# Mutating a nanobody against ubiquitin-related modifier 1

Our target is the ubiquitin-related modifier 1 homolog of Caenorhabditis elegans.

Target sequence: MSTIPVTIDFSGGAEFLVKAKAQKVQIPADSTLRDVLKFVRDNLVTDVHRINMLLNDDASEVAHGVITLINDTDTGLLLEYDTVIEAGDTITFVSTLHGG

Starting nanobody, numbered sequentially along the chain: EVQLVESGGGLVQPGGSLRLSCAASGFKYDIYVDSWVRQAPGKGLEWVATIISSNGDTYYVDSVKGRFTISRDNAKKSLYLQMNSLRAEDTAVYYCARREIPSDPSESHHHRYHRGQGTLVTVSS

Structure prediction before any mutation:
Amino acid sequence: MSTIPVTIDFSGGAEFLVKAKAQKVQIPADSTLRDVLKFVRDNLVTDVHRINMLLNDDASEVAHGVITLINDTDTGLLLEYDTVIEAGDTITFVSTLHGG
Amino acid sequence: EVQLVESGGGLVQPGGSLRLSCAASGFKYDIYVDSWVRQAPGKGLEWVATIISSNGDTYYVDSVKGRFTISRDNAKKSLYLQMNSLRAEDTAVYYCARREIPSDPSESHHHRYHRGQGTLVTVSS
Repeated sequence: MSTIPVTIDFSGGAEFLVKAKAQKVQIPADSTLRDVLKFVRDNLVTDVHRINMLLNDDASEVAHGVITLINDTDTGLLLEYDTVIEAGDTITFVSTLHGG
Repeated sequence: EVQLVESGGGLVQPGGSLRLSCAASGFKYDIYVDSWVRQAPGKGLEWVATIISSNGDTYYVDSVKGRFTISRDNAKKSLYLQMNSLRAEDTAVYYCARREIPSDPSESHHHRYHRGQGTLVTVSS
């Protein structure tokens, strides 16, 4: 299976749940955002007891109050979880509930 | 009912400035993601800038970084886009858009963007 390079970035407090704020990784070609969530659950989260601050139980969706950006664009302006990821993309997880 | 109303568009020479405004009303929640998007003649929608209400973080498409500034005024319930150093390629209809983040997780199905009717910006060259 071919892979593509992407950057997975965390902010707004989400960076404390993972090894590093920004991580360059290889994911399968033709992955969707939904596939990226599972990749994050399986490979990047360091605090399994707090994973539900980032993802729901089966990593099918982000947790309440978390948004996703692809190249700084809110995925709500794209195809949301069905958005296909391309080589060189930066995917950012932002927690919105701890602002301020 | 929710409303977003854009204003401030017009005709400007290259290198000039405009400030777009977006008046918001009827929204329930205090946490939201506000964006400006634009549509040039014959093209699809292009995202321009985003501001997150809860923390004030801003994001910009590369082509406008350093030239455009997104901001909010909570007292006036308004979103702004300050556009400086305008170029012909910035010519487009500009729309503001808002996606609310409900405070109650039981309403998680309400992540849809609302969009205004747009304001035309023409940069003549």

Every structure and every effect on binding that follows is a prediction model's educated guess, and none has been measured.

## 1. E107P

We begin in the nanobody's CDR3 with E107P, replacing a glutamate that has no lasting contact with the target. The mutant scores about level with the starting design, so we keep the original. The proline finds no partner either, although binder I101 now rests against target G65. This side chain seems to matter little.

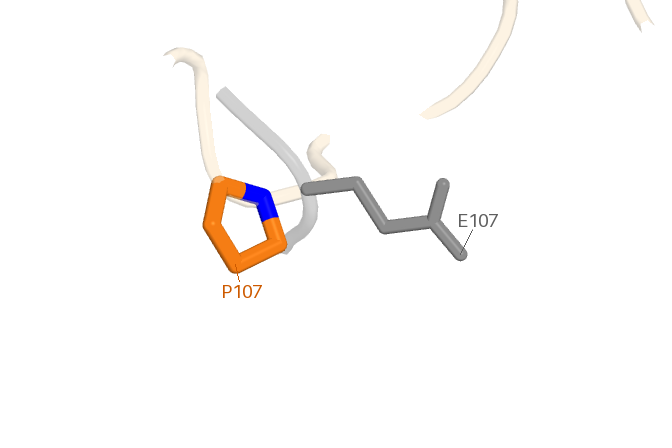
E107P, with the old side chain gray and the new one orange; target residues, blue in close-ups, are too distant to appear here. Each close-up shows one of several predicted models, with close polar atoms joined by dashes; the text counts only contacts that most of the models share.

## 2. S54L and H111D

In CDR2, S54L replaces a serine that hydrogen-bonds to the backbone of target T96. With it comes H111D, at a CDR3 histidine that grazes target E80. The pair scores below the start.

L54 lies against target L97 and H98, while D111 has no stable contact. Binder R99 gains a salt bridge to target E80, but binder Y59 shifts from target L69 and D72 to S11 and V94. Leucine cannot supply serine's hydrogen bond, which may explain the loss, though we cannot separate the two mutations.

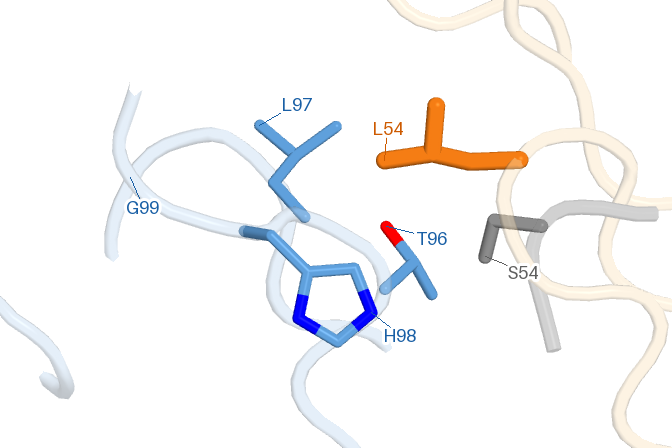
S54L beside target T96, L97, H98 and G99.

## 3. H110S

Next, H110S shrinks a CDR3 residue with no regular partner on the target. It scores about the same as the start and is set aside. The serine brushes target E80, and binder H109 gains a hydrogen bond to the backbone of target V66. Notice that an extra contact need not improve a design.

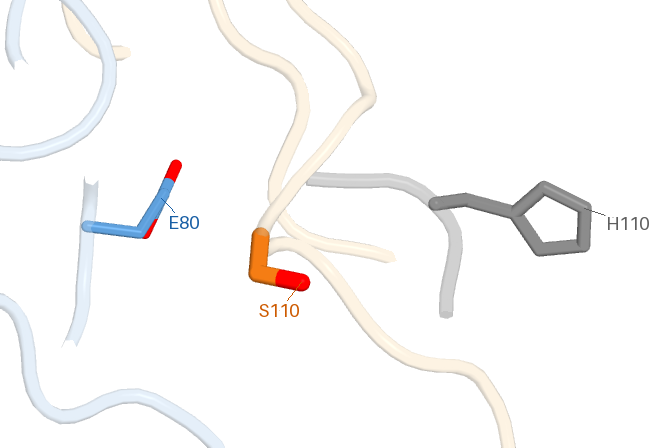
H110S near target E80, with the old binder overlaid on the new pose.

## 4. P102G

What about P102G? This CDR3 proline hydrogen-bonds through its backbone to target H64. The mutant probably scores below the start.

Glycine preserves that bond, and binder I101 settles against target G65 and I67, but binder S54 loses its bond to target T96. A more flexible loop may carry a cost.

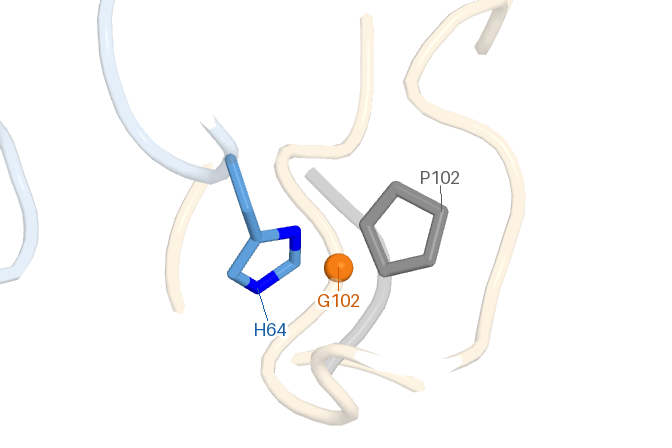
P102G next to target H64.

## 5. H110R and R112S

H110R and R112S effectively move an arginine along CDR3, between positions that have no persistent target contact. This design scores below the start.

Neither new side chain engages the target. Binder S54 trades its bond to target T96 for a backbone bond to target H98. That hints at an indirect effect, but the contacts offer no clear explanation.

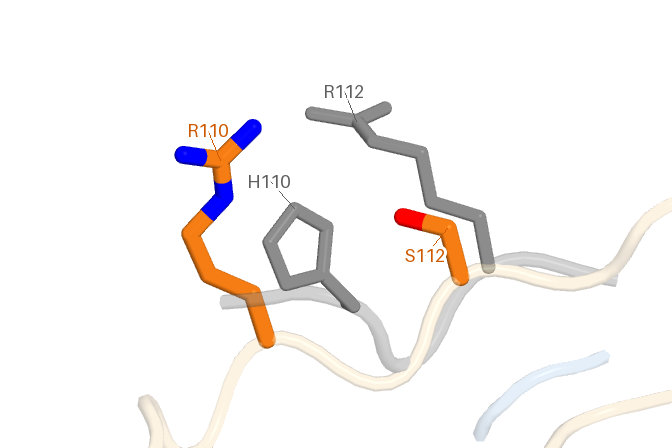
H110R and R112S, with no target residue near enough to draw.

## 6. S108P

Now S108P puts a proline in place of a CDR3 serine that makes no regular contact. It scores roughly even with the start, which remains the best design so far. The proline stays off the target too. Binder P102 and H110 now lean on target H64, and binder I101 on target T96, without evident benefit.

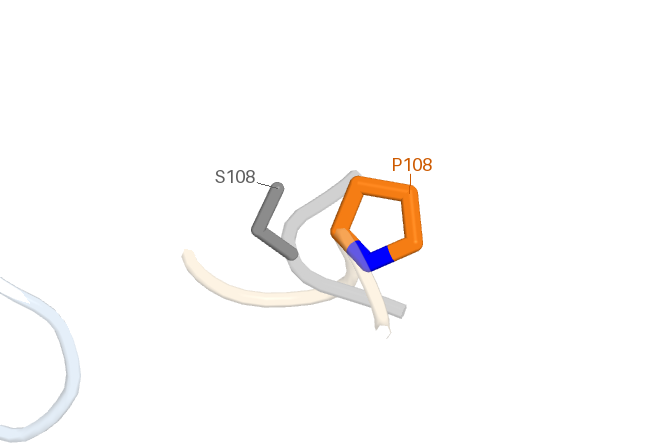
S108P, with no target residue close enough to show.

## 7. Y59H

Back in CDR2, Y59H replaces a tyrosine that lies against target L69 and D72. The result scores below the start.

Histidine keeps both contacts and even adds a hydrogen bond to D72. Elsewhere, however, binder Y113 loses its hold on target D74, and binder I52 leaves target I67. Those losses plausibly outweigh the new bond.

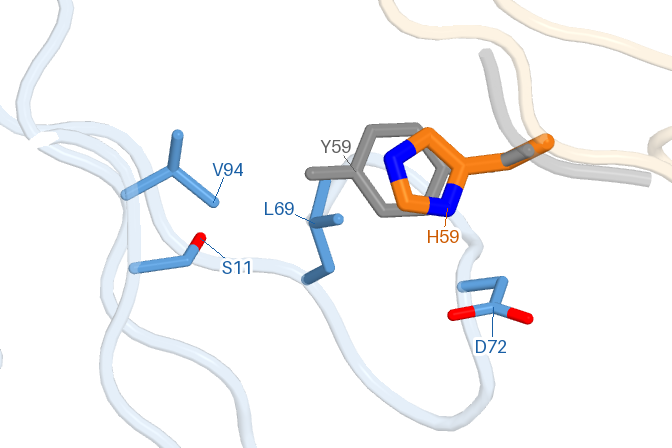
Y59H among target S11, L69, D72 and V94.

## 8. I101L

I101L reshapes a CDR3 side chain that only skims target G65, I67 and T96. It scores slightly above the start and becomes the best design so far.

The leucine makes fuller contact with target I67, although binder S54 loses its bond to target T96. Branching farther from the backbone may help it reach this hydrophobic strand residue.

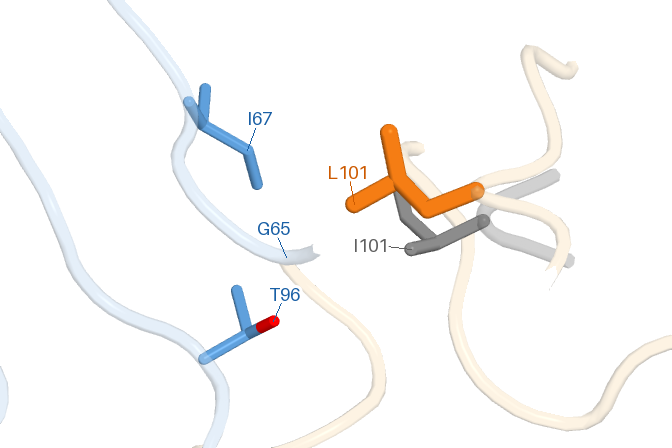
I101L facing target G65, I67 and T96.

## 9. S35W and P102Y

Carrying L101 forward, we try two aromatic rings. S35W replaces a CDR1 serine that grazes target L77, and P102Y a proline now in light contact with target H64. The pair scores far below the best design so far.

The prediction cannot place the nanobody reliably, so we have no new contacts to interpret. Crowding is a reasonable guess, and either mutation could be responsible.

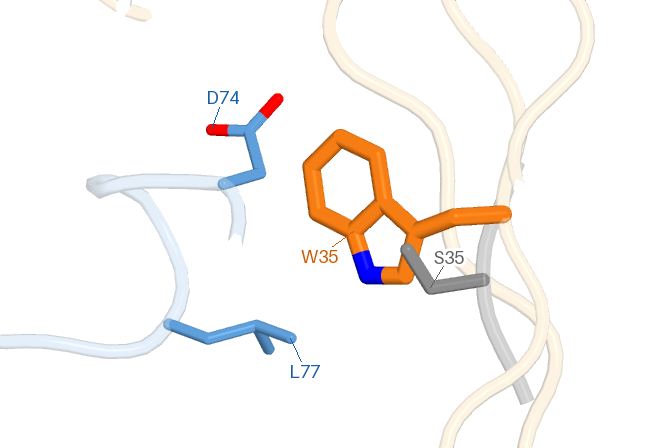
S35W with target D74 and L77.

## 10. S108P

We return to S108P, this time with L101 present and the serine just brushing target H64. It scores slightly above the best design so far, and we keep it.

The proline itself still only brushes H64, but its neighbors gain contacts. Binder E107 makes a backbone hydrogen bond to that histidine, while binder H109 meets target E61 and bonds to the backbone of target V62. Proline may steady a useful loop shape. Since it made little difference in step 6, that benefit seems to depend on the surrounding sequence.

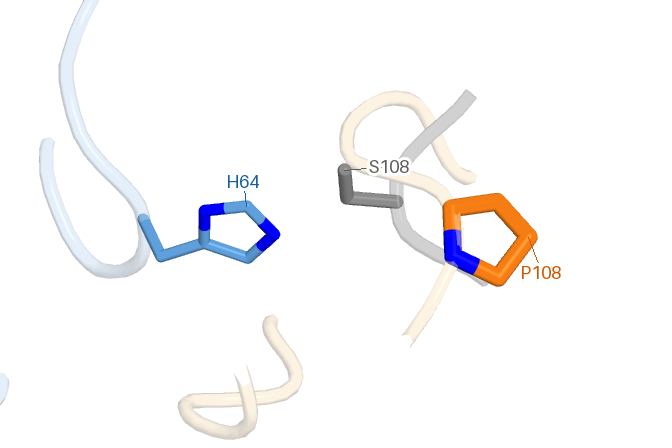
S108P beside target H64.

## 11. H109L and H110M

H109L replaces the histidine that now lies along target E61 through H64 and bonds to the V62 backbone. H110M replaces its neighbor, which rests on target Y81. Together they score below the best design so far.

L109 still meets target E61 and H64 but loses the hydrogen bond, and M110 has no lasting contact. This largely polar patch may suit histidines better, though we cannot divide the blame.

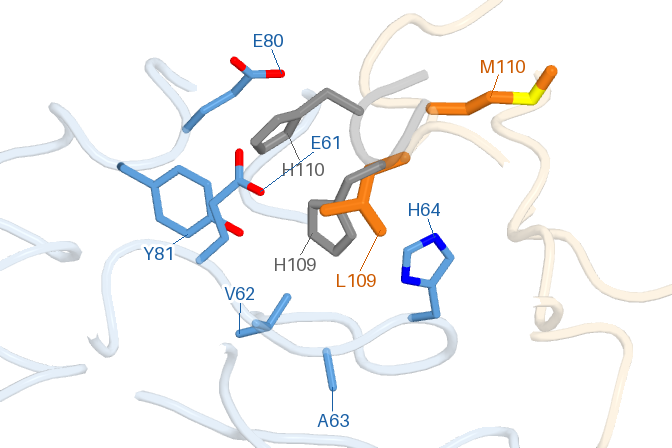
H109L and H110M with target E61, V62, A63, H64, E80 and Y81.

## 12. D57L and L101I

D57L changes a CDR2 aspartate with no stable target contact, while L101I returns the leucine on target I67 to isoleucine. This combination scores above the best design so far, and both mutations go forward.

L57 lightly touches target S11, G12 and V94, and I101 resumes its glancing contacts. Binder I52 gains contact with target T96, and binder N55 bonds to the backbone of target S95.

Now recall the design from step 6, which only matched the start. This one differs from it by D57L alone, so that mutation earns the credit, at least alongside P108. Removing a charge near the hydrophobic target V94 may let CDR2 settle more closely.

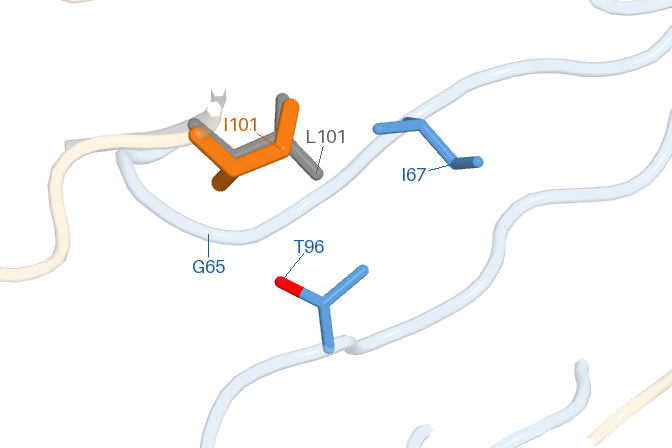
L101I near target G65, I67 and T96.

## 13. S54L and E107W

Here S54L is paired with E107W. The serine is once again bonded to the backbone of target T96, and the glutamate grazes target H64. The mutant scores far below the best design so far.

L54 rests on target L97 without that bond, W107 only skims target H64, and binder H109 loses its contact there. Both designs containing S54L have lost ground, which casts suspicion on it, but the bulky tryptophan may contribute.

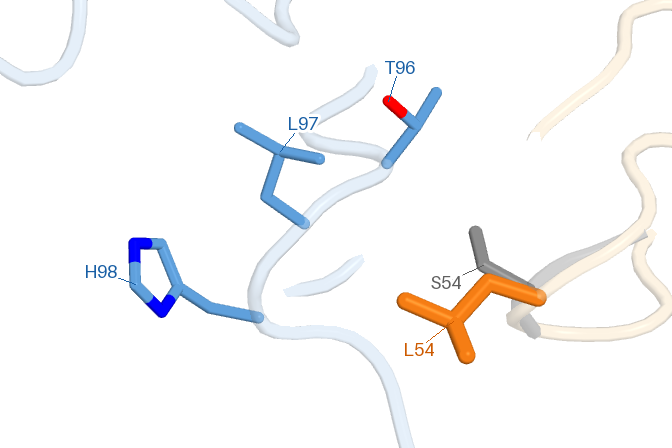
S54L alongside target T96, L97 and H98.

## 14. P105G

P105G removes a CDR3 proline ring that sits against target H64. The design scores on a par with the best design so far, which we retain. Glycine scarcely reaches H64, binder H109 leaves it, and binder V33 leaves target D74. These particular contacts appear dispensable.

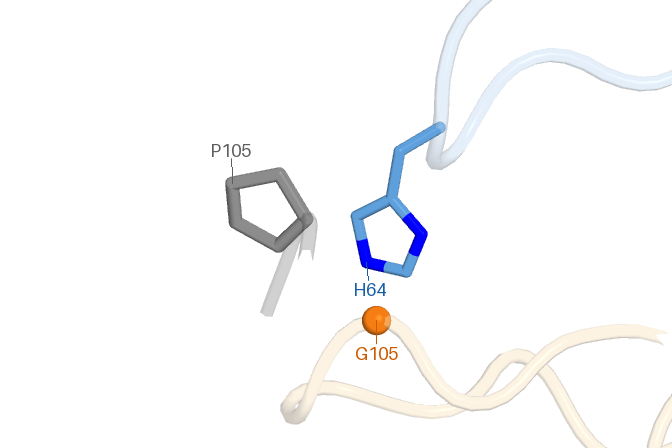
P105G next to target H64.

## 15. E107H and Y113M

E107H changes the glutamate that grazes target H64. Y113M replaces a CDR3 tyrosine that hydrogen-bonds to target D74 and lies against D74, G76 and L77. The pair scores far below the best design so far.

H107 has no regular partner. Methionine still reaches target G76 and L77, in a helix, but loses D74. Binder V33 also loses target D74, and framework W47 loses target L77. The missing tyrosine ring and hydroxyl are the likelier cause, although Y113M is never tested alone.

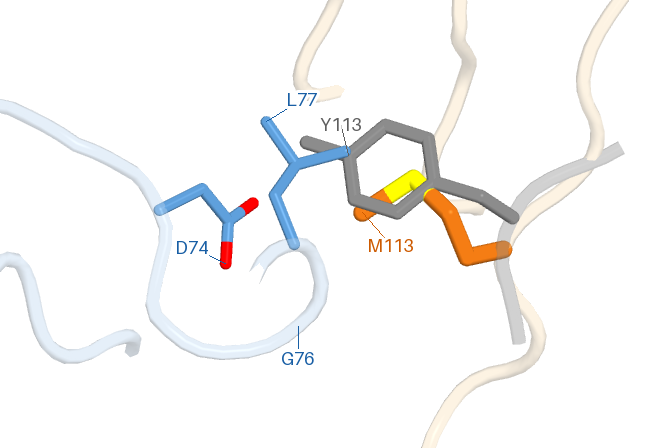
Y113M with target D74, G76 and L77.

## What this target wants from a binder

The best design overall comes from step 12. It carries D57L and S108P, with position 101 back to isoleucine, and scores far above the start with a confidently predicted interface.

Final sequence: EVQLVESGGGLVQPGGSLRLSCAASGFKYDIYVDSWVRQAPGKGLEWVATIISSNGLTYYVDSVKGRFTISRDNAKKSLYLQMNSLRAEDTAVYYCARREIPSDPSEPHHHRYHRGQGTLVTVSS

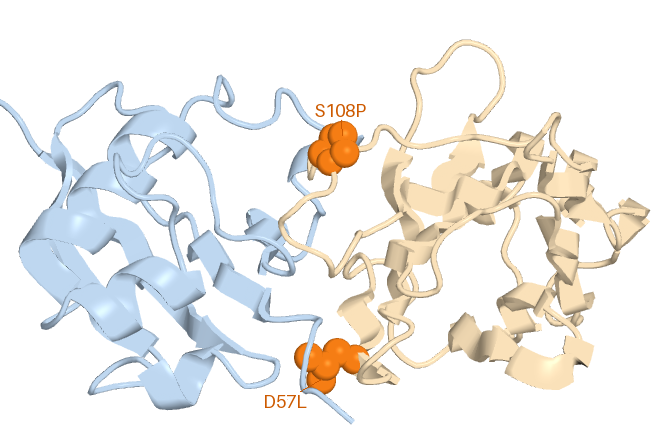
The final complex, with the target pale blue, the binder pale orange and the side chains changed by D57L and S108P as orange spheres.

The predictions favor hydrophobic and aromatic side chains across the target's strands and nearby helix. Binder V33 and I52 cover target I67, binder V37 and W47 meet target L77, and binder Y59 lies on target L69 and D72. The acidic target D74 takes a salt bridge from binder R99 and a hydrogen bond from binder Y113. Of these binder positions, only 59 and 113 are probed by mutation.

In CDR2, the favored design has the polar S54 and N55 bonding to the target backbone, and leucine in place of aspartate at 57. In CDR3, proline at 108 can help slightly, while position 101 accepts isoleucine or leucine and 105 tolerates glycine.

The predictions disfavor histidine at binder position 59 and probably glycine at 102. On the evidence of paired mutations, they also caution against leucine at 54, methionine at 113, large rings at 35 and 102, hydrophobic replacements for H109 and H110, and moving the arginine from 112 to 110.